# Designing a minibinder for a Roseobacteraceae substrate-binding domain

A phenylalanine on the target's C-terminal helix anchors a greasy patch beside the edge of a β-sheet. The target is a substrate binding domain-containing protein from Roseobacteraceae, possibly just one domain of it, and the binder is a 68-residue miniprotein. Every structure and binding effect described here is inferred by computation, not observed in an experiment.

Target sequence: MRGRITNPDLRLTLSMDDRVVDMVEGGFDVSIRIRAAMPDSALVARKIGTMRQRIFASPAYLEDAGMPQSPEDIAGHKIVGFLLADHLTSWTLTGPSGAKTIPLDPPLRVGNSLVLRDLLIAGQGIGTLPDFVSNPAEAQGDLVRVLPDWELPAPEIFAVTASRLGMDAKVTAFLDHLRAALRP

Starting binder: MSDDDKEFEIKIYPDKEKGVIVVEVKQDGKILESLSLPEDISPKDLADVVLELITEIVYKNFGYRFRN

Predicted complex (target, then binder):
């Protein structure tokens, strides 16, 4: 709930799904859609990327606890999780031998991916991070991939427009930043 | 992989009367969360806010579900 901030006036021009909205007159909006897969029959949406998450831990944690060699090994490790509704969480991983679901009960849970990243860097355990959060820390050697042959679900992210909404300079810049962050 | 046909929407539009940019997180037509941002927010800062919202949605719904 934090992060509520003050007042901007940014004109974004967008058409709503099933309504007639004048994209020129409304100073109107952008719709970002997140889903597992896009149905091919309803496409007015432009794919802007995929939200990939990968599993990480710090080198220091792994030196002490050992590198997991398979999803089953995760059960013996400390897990830093994202704050969820409240009950058990799980990782559904897809890898060389198919899909596996690993139920987890992380004792440490946070509601912010940057805080989660910092806890992993501090050696608090294993956790998942989106690429745009993890890439700088991995490049600096602060985090190392765990189970690199296994993947989490990676939903697709779309921008929905009725027309060439990306022609507005501010909307174009906004979408370009999203695309850069969602690049493989 | 989620078996659900879940789709989430983040709508971004100006509210000129209040002088803000509104960002709404929606599922199935229901508003789950609404933020008001400075009307002069940079495109980069807006993208950072939206990336955090996408991240939250993905963590909560597309790989961390307890159930089935």
């Amino acid at each position: 709930m934090r992060g509520r901030i003050t007042n901007p006036d940014l004109r974004l021009t967008l058409s709503m799904d099933d309504r007639v909205v004048d994209m020129v007159e409304g100073g109107f909006d952008v719709s970002i859609r997140i889903r597992a897969a896009m149905p091919d029959s309803a496409l007015v949406a432009r794919k802007i990327g995929t939200m990939r998450q990968r599993i990480f831990a710090s080198p220091a944690y792994l030196e002490d606890a050992g590198m997991p060699q398979s999803p089953e090994d995760i059960a013996g490790h400390k897990i830093v999780g994202f704050l969820l509704a409240d009950h058990l969480t799980s990782w559904t991983l897809t890898g060389p031998s198919g899909a596996k679901t690993i139920p987890l009960d992380p004792p440490l849970r946070v509601g912010n991916s940057l805080v989660l990243r910092d806890l992993l860097i501090a050696g608090q355990g294993i956790g998942t991070l989106p690429d745009f959060v993890s890439n700088p820390a991995e490049a600096q050697g602060d985090l190392v991939r765990v189970l690199p042959d296994w993947e989490l679900p990676a939903p697709e992210i779309f921008a929905v427009t009725a027309s060439r909404l990306g022609m507005d300079a501010k909307v174009t810049a906004f979408l370009d930043h999203l695309r850069a962050a969602l690049r493989p | 992989m989620s078996d659900d046909d879940k789709e989430f929407e983040i709508k971004i539009y100006p509210d000129k009367e209040k002088g803000v940019i509104v960002v709404e997180v929606k599922q199935d037509g229901k508003i789950l969360e609404s933020l008001s941002l400075p009307e002069d927010i940079s495109p980069k800062d807006l993208a950072d806010v939206v990336l955090e919202l996408i991240t939250e949605i993905v963590y909560k719904n597309f790989g961390y579900r307890f159930r089935n």

That phenylalanine is target Phe174. The binder's helix lies across it and continues toward target Phe82, while the binder's first strand pairs with target Val30, Ile32 and Ile34. Each design modifies the working design, the best binder so far. Substituted residues always belong to the binder, and their partners to the target.

## 1. What do valine at 12 and phenylalanine at 63 do?

Valine goes in place of Ile12, a strand residue resting on target Phe174, and phenylalanine in place of Gly63, a loop residue that grazes Trp91. The pair is predicted to be harmless but no gain, so it is dropped. Phe63 reaches target Gln53, Thr128, Leu152 and Pro153, while Val12 trades Phe174 for Phe28. A gain and a loss may cancel.

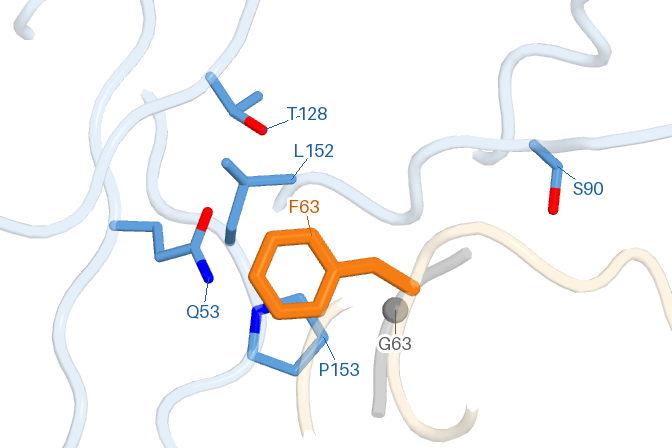
Phenylalanine in place of Gly63 near target Gln53, Thr128 and Leu152, with the old side chain gray, the new one orange and the target blue. Here and below, any dashes link polar atoms that lie close in one sampled model; the text follows the consensus of the predictions, so the two can differ.

## 2. What about the other two strands?

Threonine goes in place of Val20 and isoleucine in place of Pro38, neither of which steadily contacts the target. The calculation is indifferent, and the starting binder stays. The new side chains find no lasting partner either, which probably explains it.

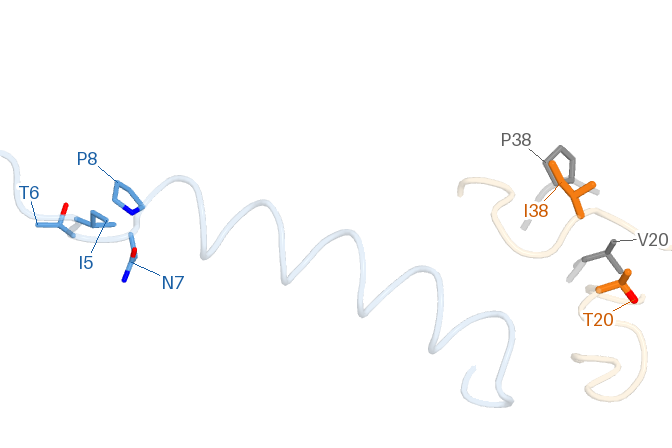
Isoleucine in place of Pro38 and threonine in place of Val20, with target Ile5, Thr6, Asn7 and Pro8.

## 3. How does a new arrangement of rings fare?

This design has phenylalanine in place of Tyr13, tyrosine in place of Phe62, phenylalanine in place of Gly63 and glutamine in place of Tyr64. Of the old residues, only Phe62, at the helix's end, packs firmly, against target Ile34, Ala36 and Pro155. The result is expected to be a stronger binder and becomes the working design.

In a shifted pose, Phe13 meets target Asp29, Tyr62 covers Pro153 and Pro155, and Gln64 touches His87. Phe63 lies against target Gln53 and Leu152 and makes a backbone hydrogen bond with Ser90, while binder Glu52 now bonds to target Ser113. Phe63 brought no net gain in design 1, so the credit stays with the combination.

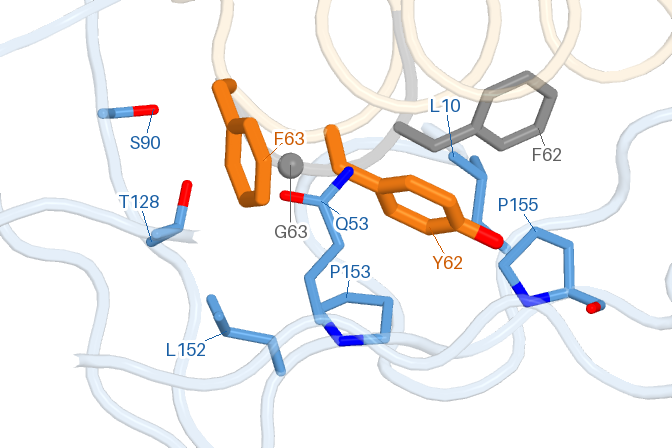
Tyrosine in place of Phe62 and phenylalanine in place of Gly63, with target Gln53, Ser90, Leu152, Pro153 and Pro155.

## 4. Does leucine suit positions 50 and 62?

Leucine goes in place of both Val50, which sits on target Phe174 and Leu178, and Tyr62, which covers the two prolines. The pair is computed to be unfavorable and is discarded. Leu50 loses target Leu178 and Leu62 loses Pro155, suggesting that shape matters here as well as hydrophobicity.

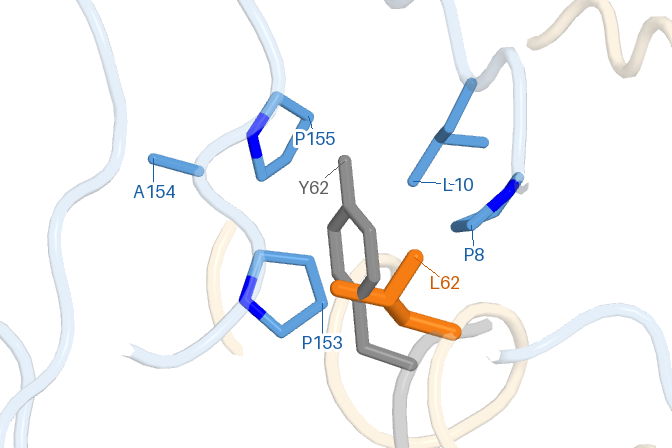
Leucine in place of Tyr62, with target Pro153, Ala154 and Pro155.

## 5. What happens with asparagine at 44 and tyrosine at 64?

Asparagine goes in place of Lys44, which leans on target His177, and tyrosine in place of Gln64, next to His87. Predicted binding is about the same, and neither is kept. Asn44 hydrogen-bonds to target His177, and Tyr64 reaches Phe82, Leu84 and Thr89. The contacts do not explain the lack of benefit.

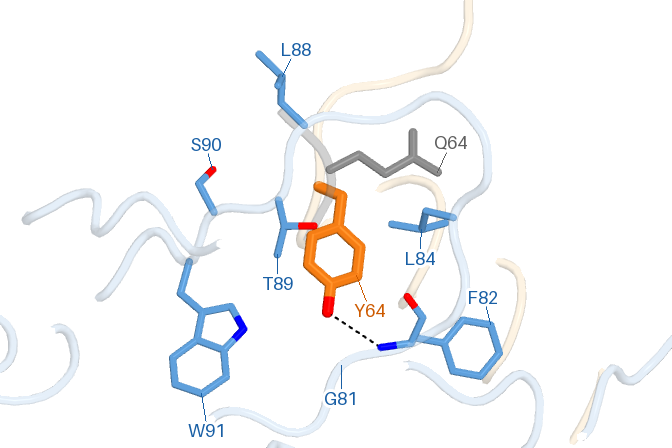
Tyrosine in place of Gln64, with target Phe82, Leu84 and Thr89.

## 6. How do asparagines fare along the helix?

Arginine goes in place of Lys44, and asparagine in place of Val50, Glu52 and Glu56. The old residues touch target His177, the Phe174 patch, Ser113 and, faintly, Gly111, respectively. The set is expected to hurt and is left behind. Arg44 keeps its partner, but Asn50 loses target Leu178 and Asn52 loses the Ser113 hydrogen bonds. Either loss could contribute.

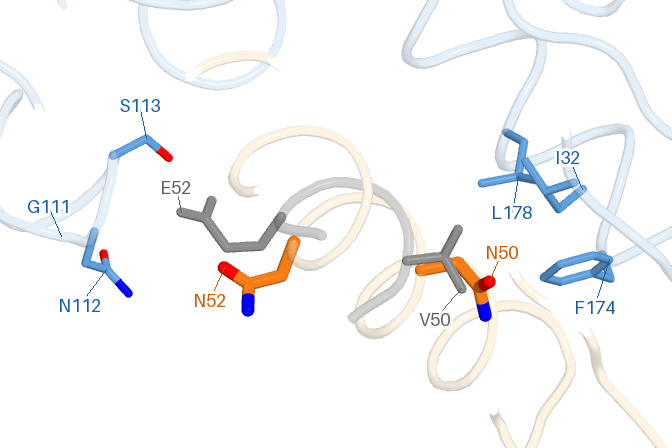
Asparagine in place of Val50 and Glu52, with target Ser113, Phe174 and Leu178.

## 7. What if polar groups move around the interface?

Tyrosine goes in place of Phe8, threonine in place of Val50, arginine in place of Leu51 and phenylalanine in place of Tyr59. Phe8 skims target Ile34, Val50 sits on Phe174 and Leu178, Leu51 nestles among Phe132, Leu178, Ala181 and Leu182, and Tyr59 touches Phe82. The calculation disfavors this design, so the working design stands.

Tyr8 pairs with target Ile34, Thr50 keeps its partners and Phe59 gains several. Arg51, however, loses both target leucines, and a charge in that greasy hollow is a plausible cost.

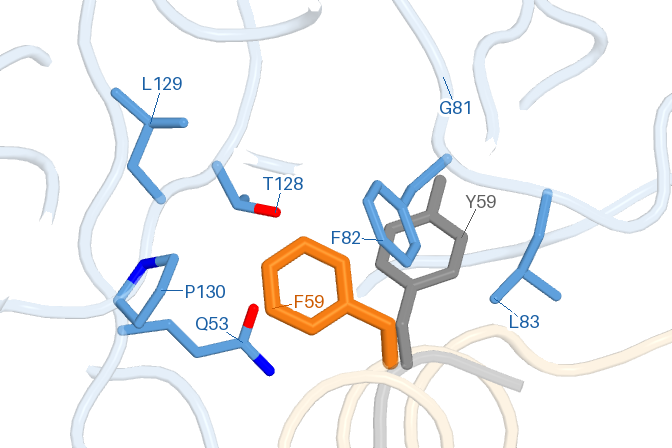
Phenylalanine in place of Tyr59, with target Gln53, Phe82, Thr128 and Pro130.

## 8. What does an acid do mid-helix?

Aspartate goes in place of Ile54, which packs against target Ile34, Met51 and Ile157, and methionine in place of Lys6, which has no steady partner. This is expected to be a weaker binder and is not kept. Met6 only brushes the target, while Asp54 loses Ile157. Stripping water from a carboxylate among nonpolar side chains is the likely penalty.

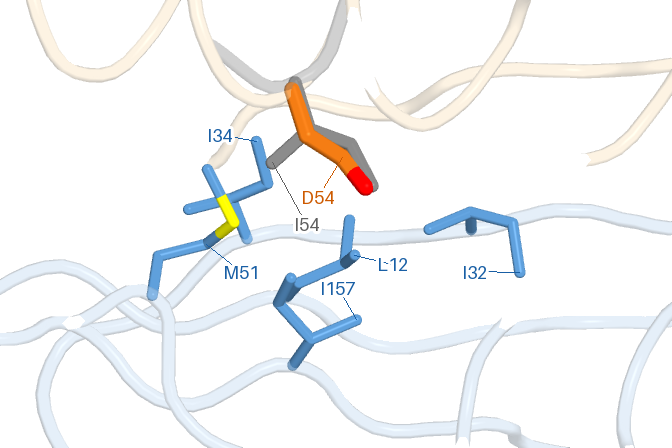
Aspartate in place of Ile54, with target Ile34, Met51 and Ile157.

## 9. How does the paired strand respond to new side chains?

Tyrosine goes in place of Ile10, whose backbone bonds to target Ile32, and valine in place of Lys11, which grazes Val30. The pair is predicted to be very harmful and is dropped. Tyr10 bonds to target Leu14 instead, and binder Glu9 lets go of target Ser31. The strand appears to have left its original pairing.

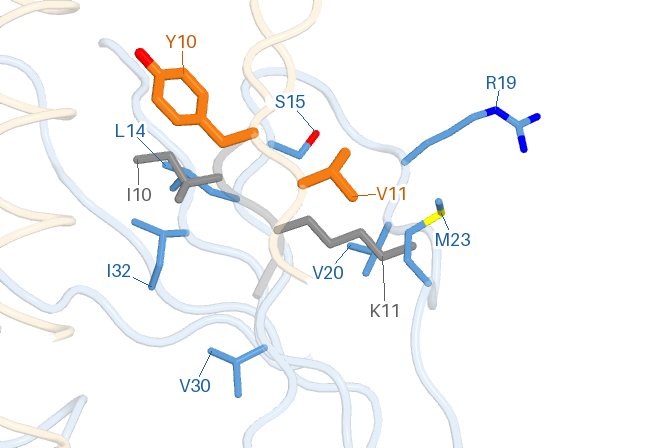
Tyrosine in place of Ile10 and valine in place of Lys11, with target Leu14, Val30 and Ile32.

## 10. What do larger residues do at 43 and 59?

Leucine goes in place of Pro43, which touches target Lys170, Ala173 and Phe174, and tryptophan in place of Tyr59, beside Phe82. The computed effect is neutral, and the working design stays. Leu43 loses target Ala173, while Trp59 adds Gly81, Ala85 and a hydrogen bond to Thr128. These may offset each other.

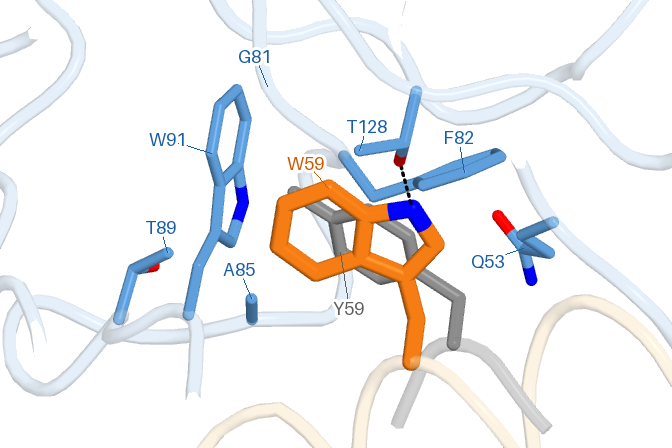
Tryptophan in place of Tyr59, with target Gly81, Phe82, Ala85 and Thr128.

## 11. Do nonpolar residues suit 52 and 64?

Methionine goes in place of Glu52, the partner of target Ser113, and phenylalanine in place of Gln64, beside His87. The substitutions are expected to hurt and are set aside. Met52 finds target Leu114 and Phe132, and Phe64 finds Phe82, Ala85 and Thr89. That packing apparently cannot repay the lost hydrogen bonds to Ser113 and between the binder's tail and target Leu88 and Ser90.

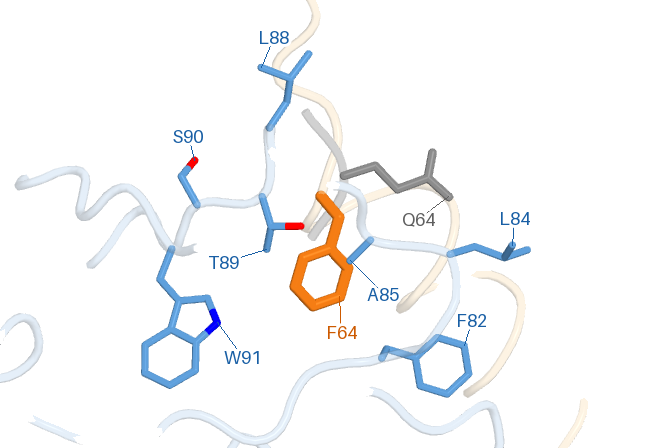
Phenylalanine in place of Gln64, with target Phe82, Ala85 and Thr89.

## 12. What does serine do at 11 and 66?

Serine goes in place of both Lys11, which skims target Val30, and Phe66, a tail residue on His87. This is predicted to be harmless, with no gain worth keeping. Ser11 stays marginal and Ser66 has no steady partner, so both old side chains seem dispensable in this pose.

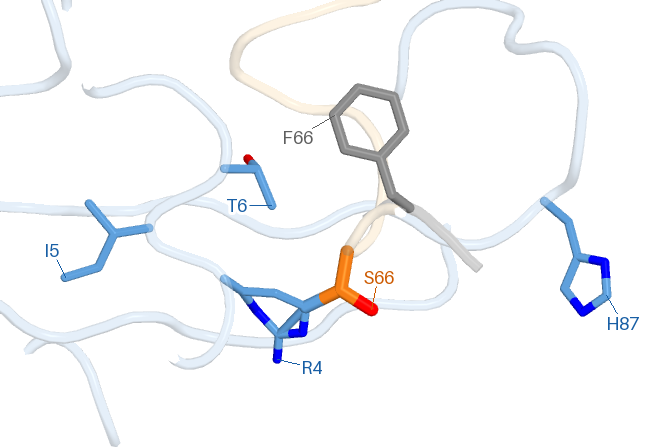
Serine in place of Phe66, with target Arg4, Thr6 and His87.

## 13. What about arginine at 54 and asparagine at 63?

Arginine goes in place of Ile54, amid target Ile34, Met51 and Ile157, and asparagine in place of Phe63, against Gln53 and Leu152. The calculation strongly disfavors the pair, which is discarded. No reliable binding arrangement emerges, so there are no new contacts to read. As in design 8, a charge at 54 is suspect, though losing the ring could also matter.

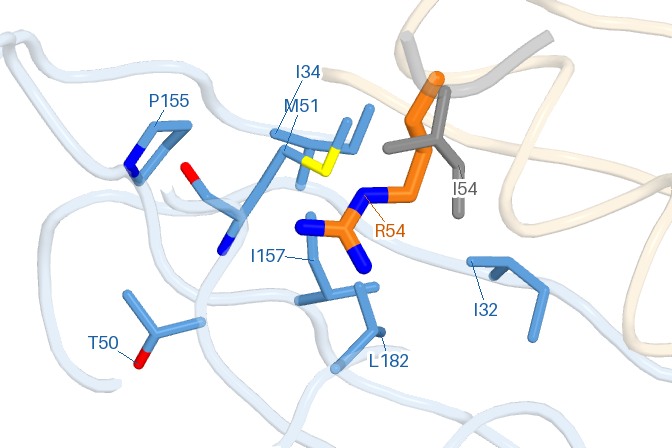
Arginine in place of Ile54, laid onto the earlier design's pose, with target Ile34, Met51 and Ile157.

## 14. What if strand and helix change together?

Leucine goes in place of Phe8, arginine in place of Ile12, methionine in place of Pro14 and serine in place of Leu51. The old residues skim target Ile34, rest on Phe174, touch Phe28 and fill the hollow by Leu178, respectively. This is expected to be a much weaker binder and goes no further.

Leu8 and Arg12 make backbone bonds to the target's sheet, but Met14 and Ser51 hardly reach their partners. An emptied hollow and a charge beside target Phe174 are both plausible causes.

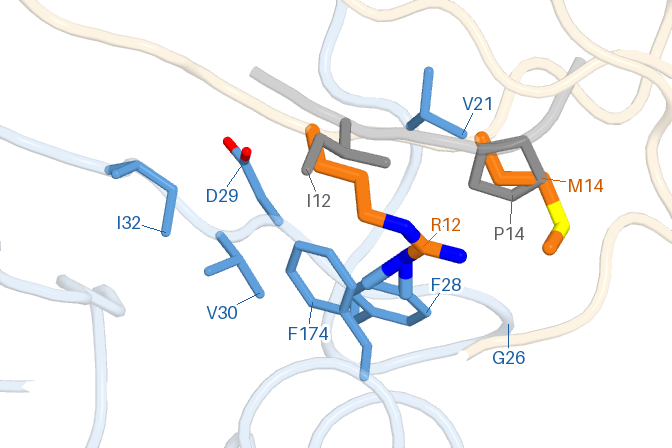
Arginine in place of Ile12 and methionine in place of Pro14, with target Phe28, Val30 and Phe174.

## 15. What happens when two glutamates go?

Asparagine goes in place of Glu7, a loop residue grazing target Thr13, and tyrosine in place of Glu52, bonded to Ser113. The pair is computed to be unfavorable and is dropped. Both newcomers make only glancing contact. The Ser113 bonds and the tail's backbone bonds disappear, as in design 11, and may again be the cost.

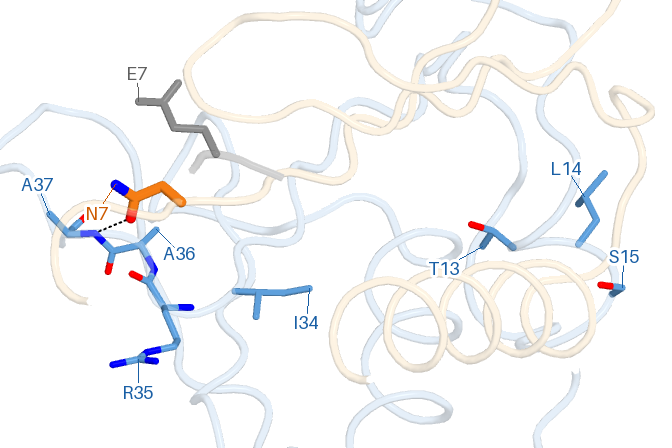
Asparagine in place of Glu7, with target Thr13, Ile34, Arg35 and Ala36.

## 16. How do new charges and hydroxyls fare?

Aspartate goes in place of Pro43, tyrosine in place of Leu46, lysine in place of Glu52 and threonine in place of Phe63. The old residues touch target Lys170 and Phe174, Phe28 and Phe174, Ser113, and Gln53 and Leu152, respectively. The set is predicted to be very harmful and is not kept.

Asp43 forms a salt bridge with target Lys170, and Thr63 still packs. But Asp43 leaves Phe174, Tyr46 leaves Phe28 and Lys52 leaves Ser113, so the damage may be shared.

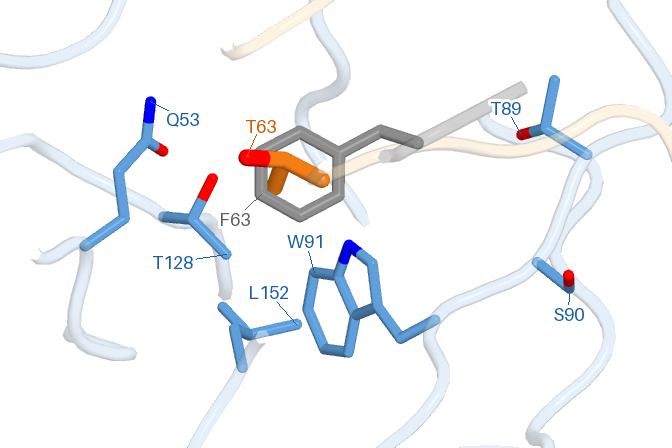
Threonine in place of Phe63, with target Gln53, Thr128 and Leu152.

## 17. What do shorter side chains do at 7 and 59?

Aspartate goes in place of Glu7, which grazes target Thr13, and alanine in place of Tyr59, which rests on Phe82. The calculation favors the pair, and this becomes the working design.

Asp7 forms a salt bridge with target Arg35, and Ala59 still touches Phe82. Binder Glu9 regains its salt bridge with target Arg33, and binder Thr55 and Tyr62 hydrogen-bond to target Gln53 and Ile34. Removing the ring may let the helix settle differently, but neither substitution is tested alone.

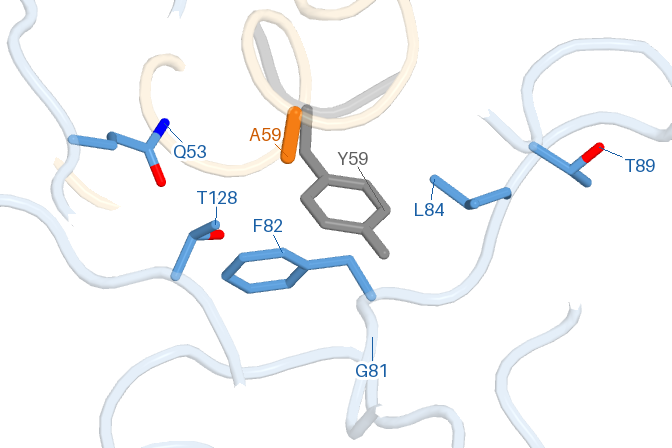
Alanine in place of Tyr59, with target Gln53, Phe82 and Thr128.

## 18. How do tryptophans fare in the strand and tail?

Tryptophan goes in place of Ile10 and Arg65, aspartate in place of Lys16 and leucine in place of Lys60. Ile10 pairs with target Ile32, Arg65 skims Thr92 and Pro153, Lys16 has no steady partner, and Lys60 touches Leu84. The set is expected to hurt and is dropped.

Both tryptophans pack against target Ile34, Leu60 moves to Asn112 and Asp16 stays free. Binder Phe8 loses its hold on Ile34, and binder Ile12 leaves target Phe174. The big rings may displace existing contacts.

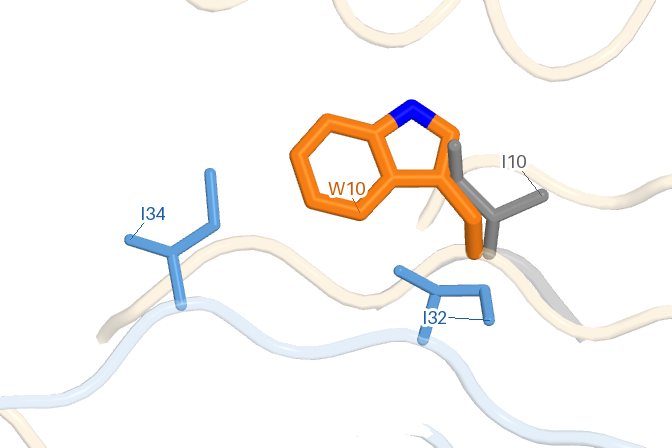
Tryptophan in place of Ile10, with the old binder laid onto the new pose and target Ile32 and Ile34 drawn.

## What the target wants

Design 17 is the best overall. It carries Asp7, Phe13, Ala59, Tyr62, Phe63 and Gln64, and is expected to be a much stronger binder than the start, with a confidently predicted interface.

Final binder: MSDDDKDFEIKIFPDKEKGVIVVEVKQDGKILESLSLPEDISPKDLADVVLELITEIVAKNYFQRFRN

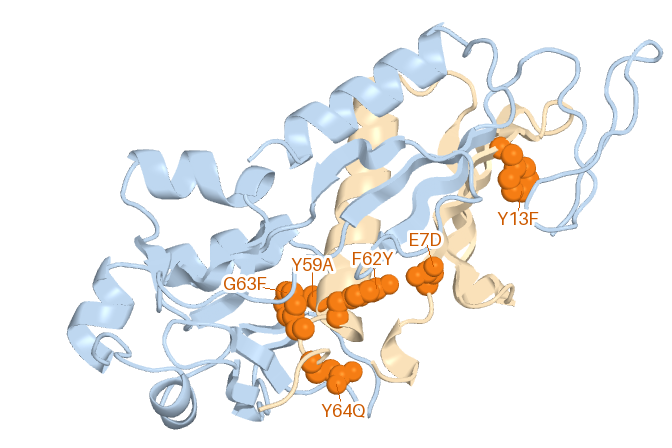
The whole final complex, with the target pale blue, the binder pale orange and side chains that differ from the start as orange spheres.

Because substitutions come in groups, lessons about single positions remain inferences. The predictions favor a binder strand that pairs through Phe8, Ile10 and Ile12 with target Ile34, Ile32 and Val30, with acids at 7 and 9 facing target Arg35 and Arg33.

On the binder's helix, they favor nonpolar Pro43, Leu46, Ala47 and Val50 over target Phe174, Leu51 in the hollow by Leu178, and Ile54 against Ile34, Met51 and Ile157. Glutamate suits position 52, where it bonds to target Ser113, and every design that replaces it is disfavored. Alanine suffices at 59, while rings at 62 and 63 cover target Pro155 and Leu152.

The calculations argue against charged or small polar residues at 51 and 54, large rings at 10, and replacements for Val50. Added contacts alone do not raise predicted affinity, and they are best avoided where they cost the strand pairing, the nonpolar packing or the bonds to target Ser113.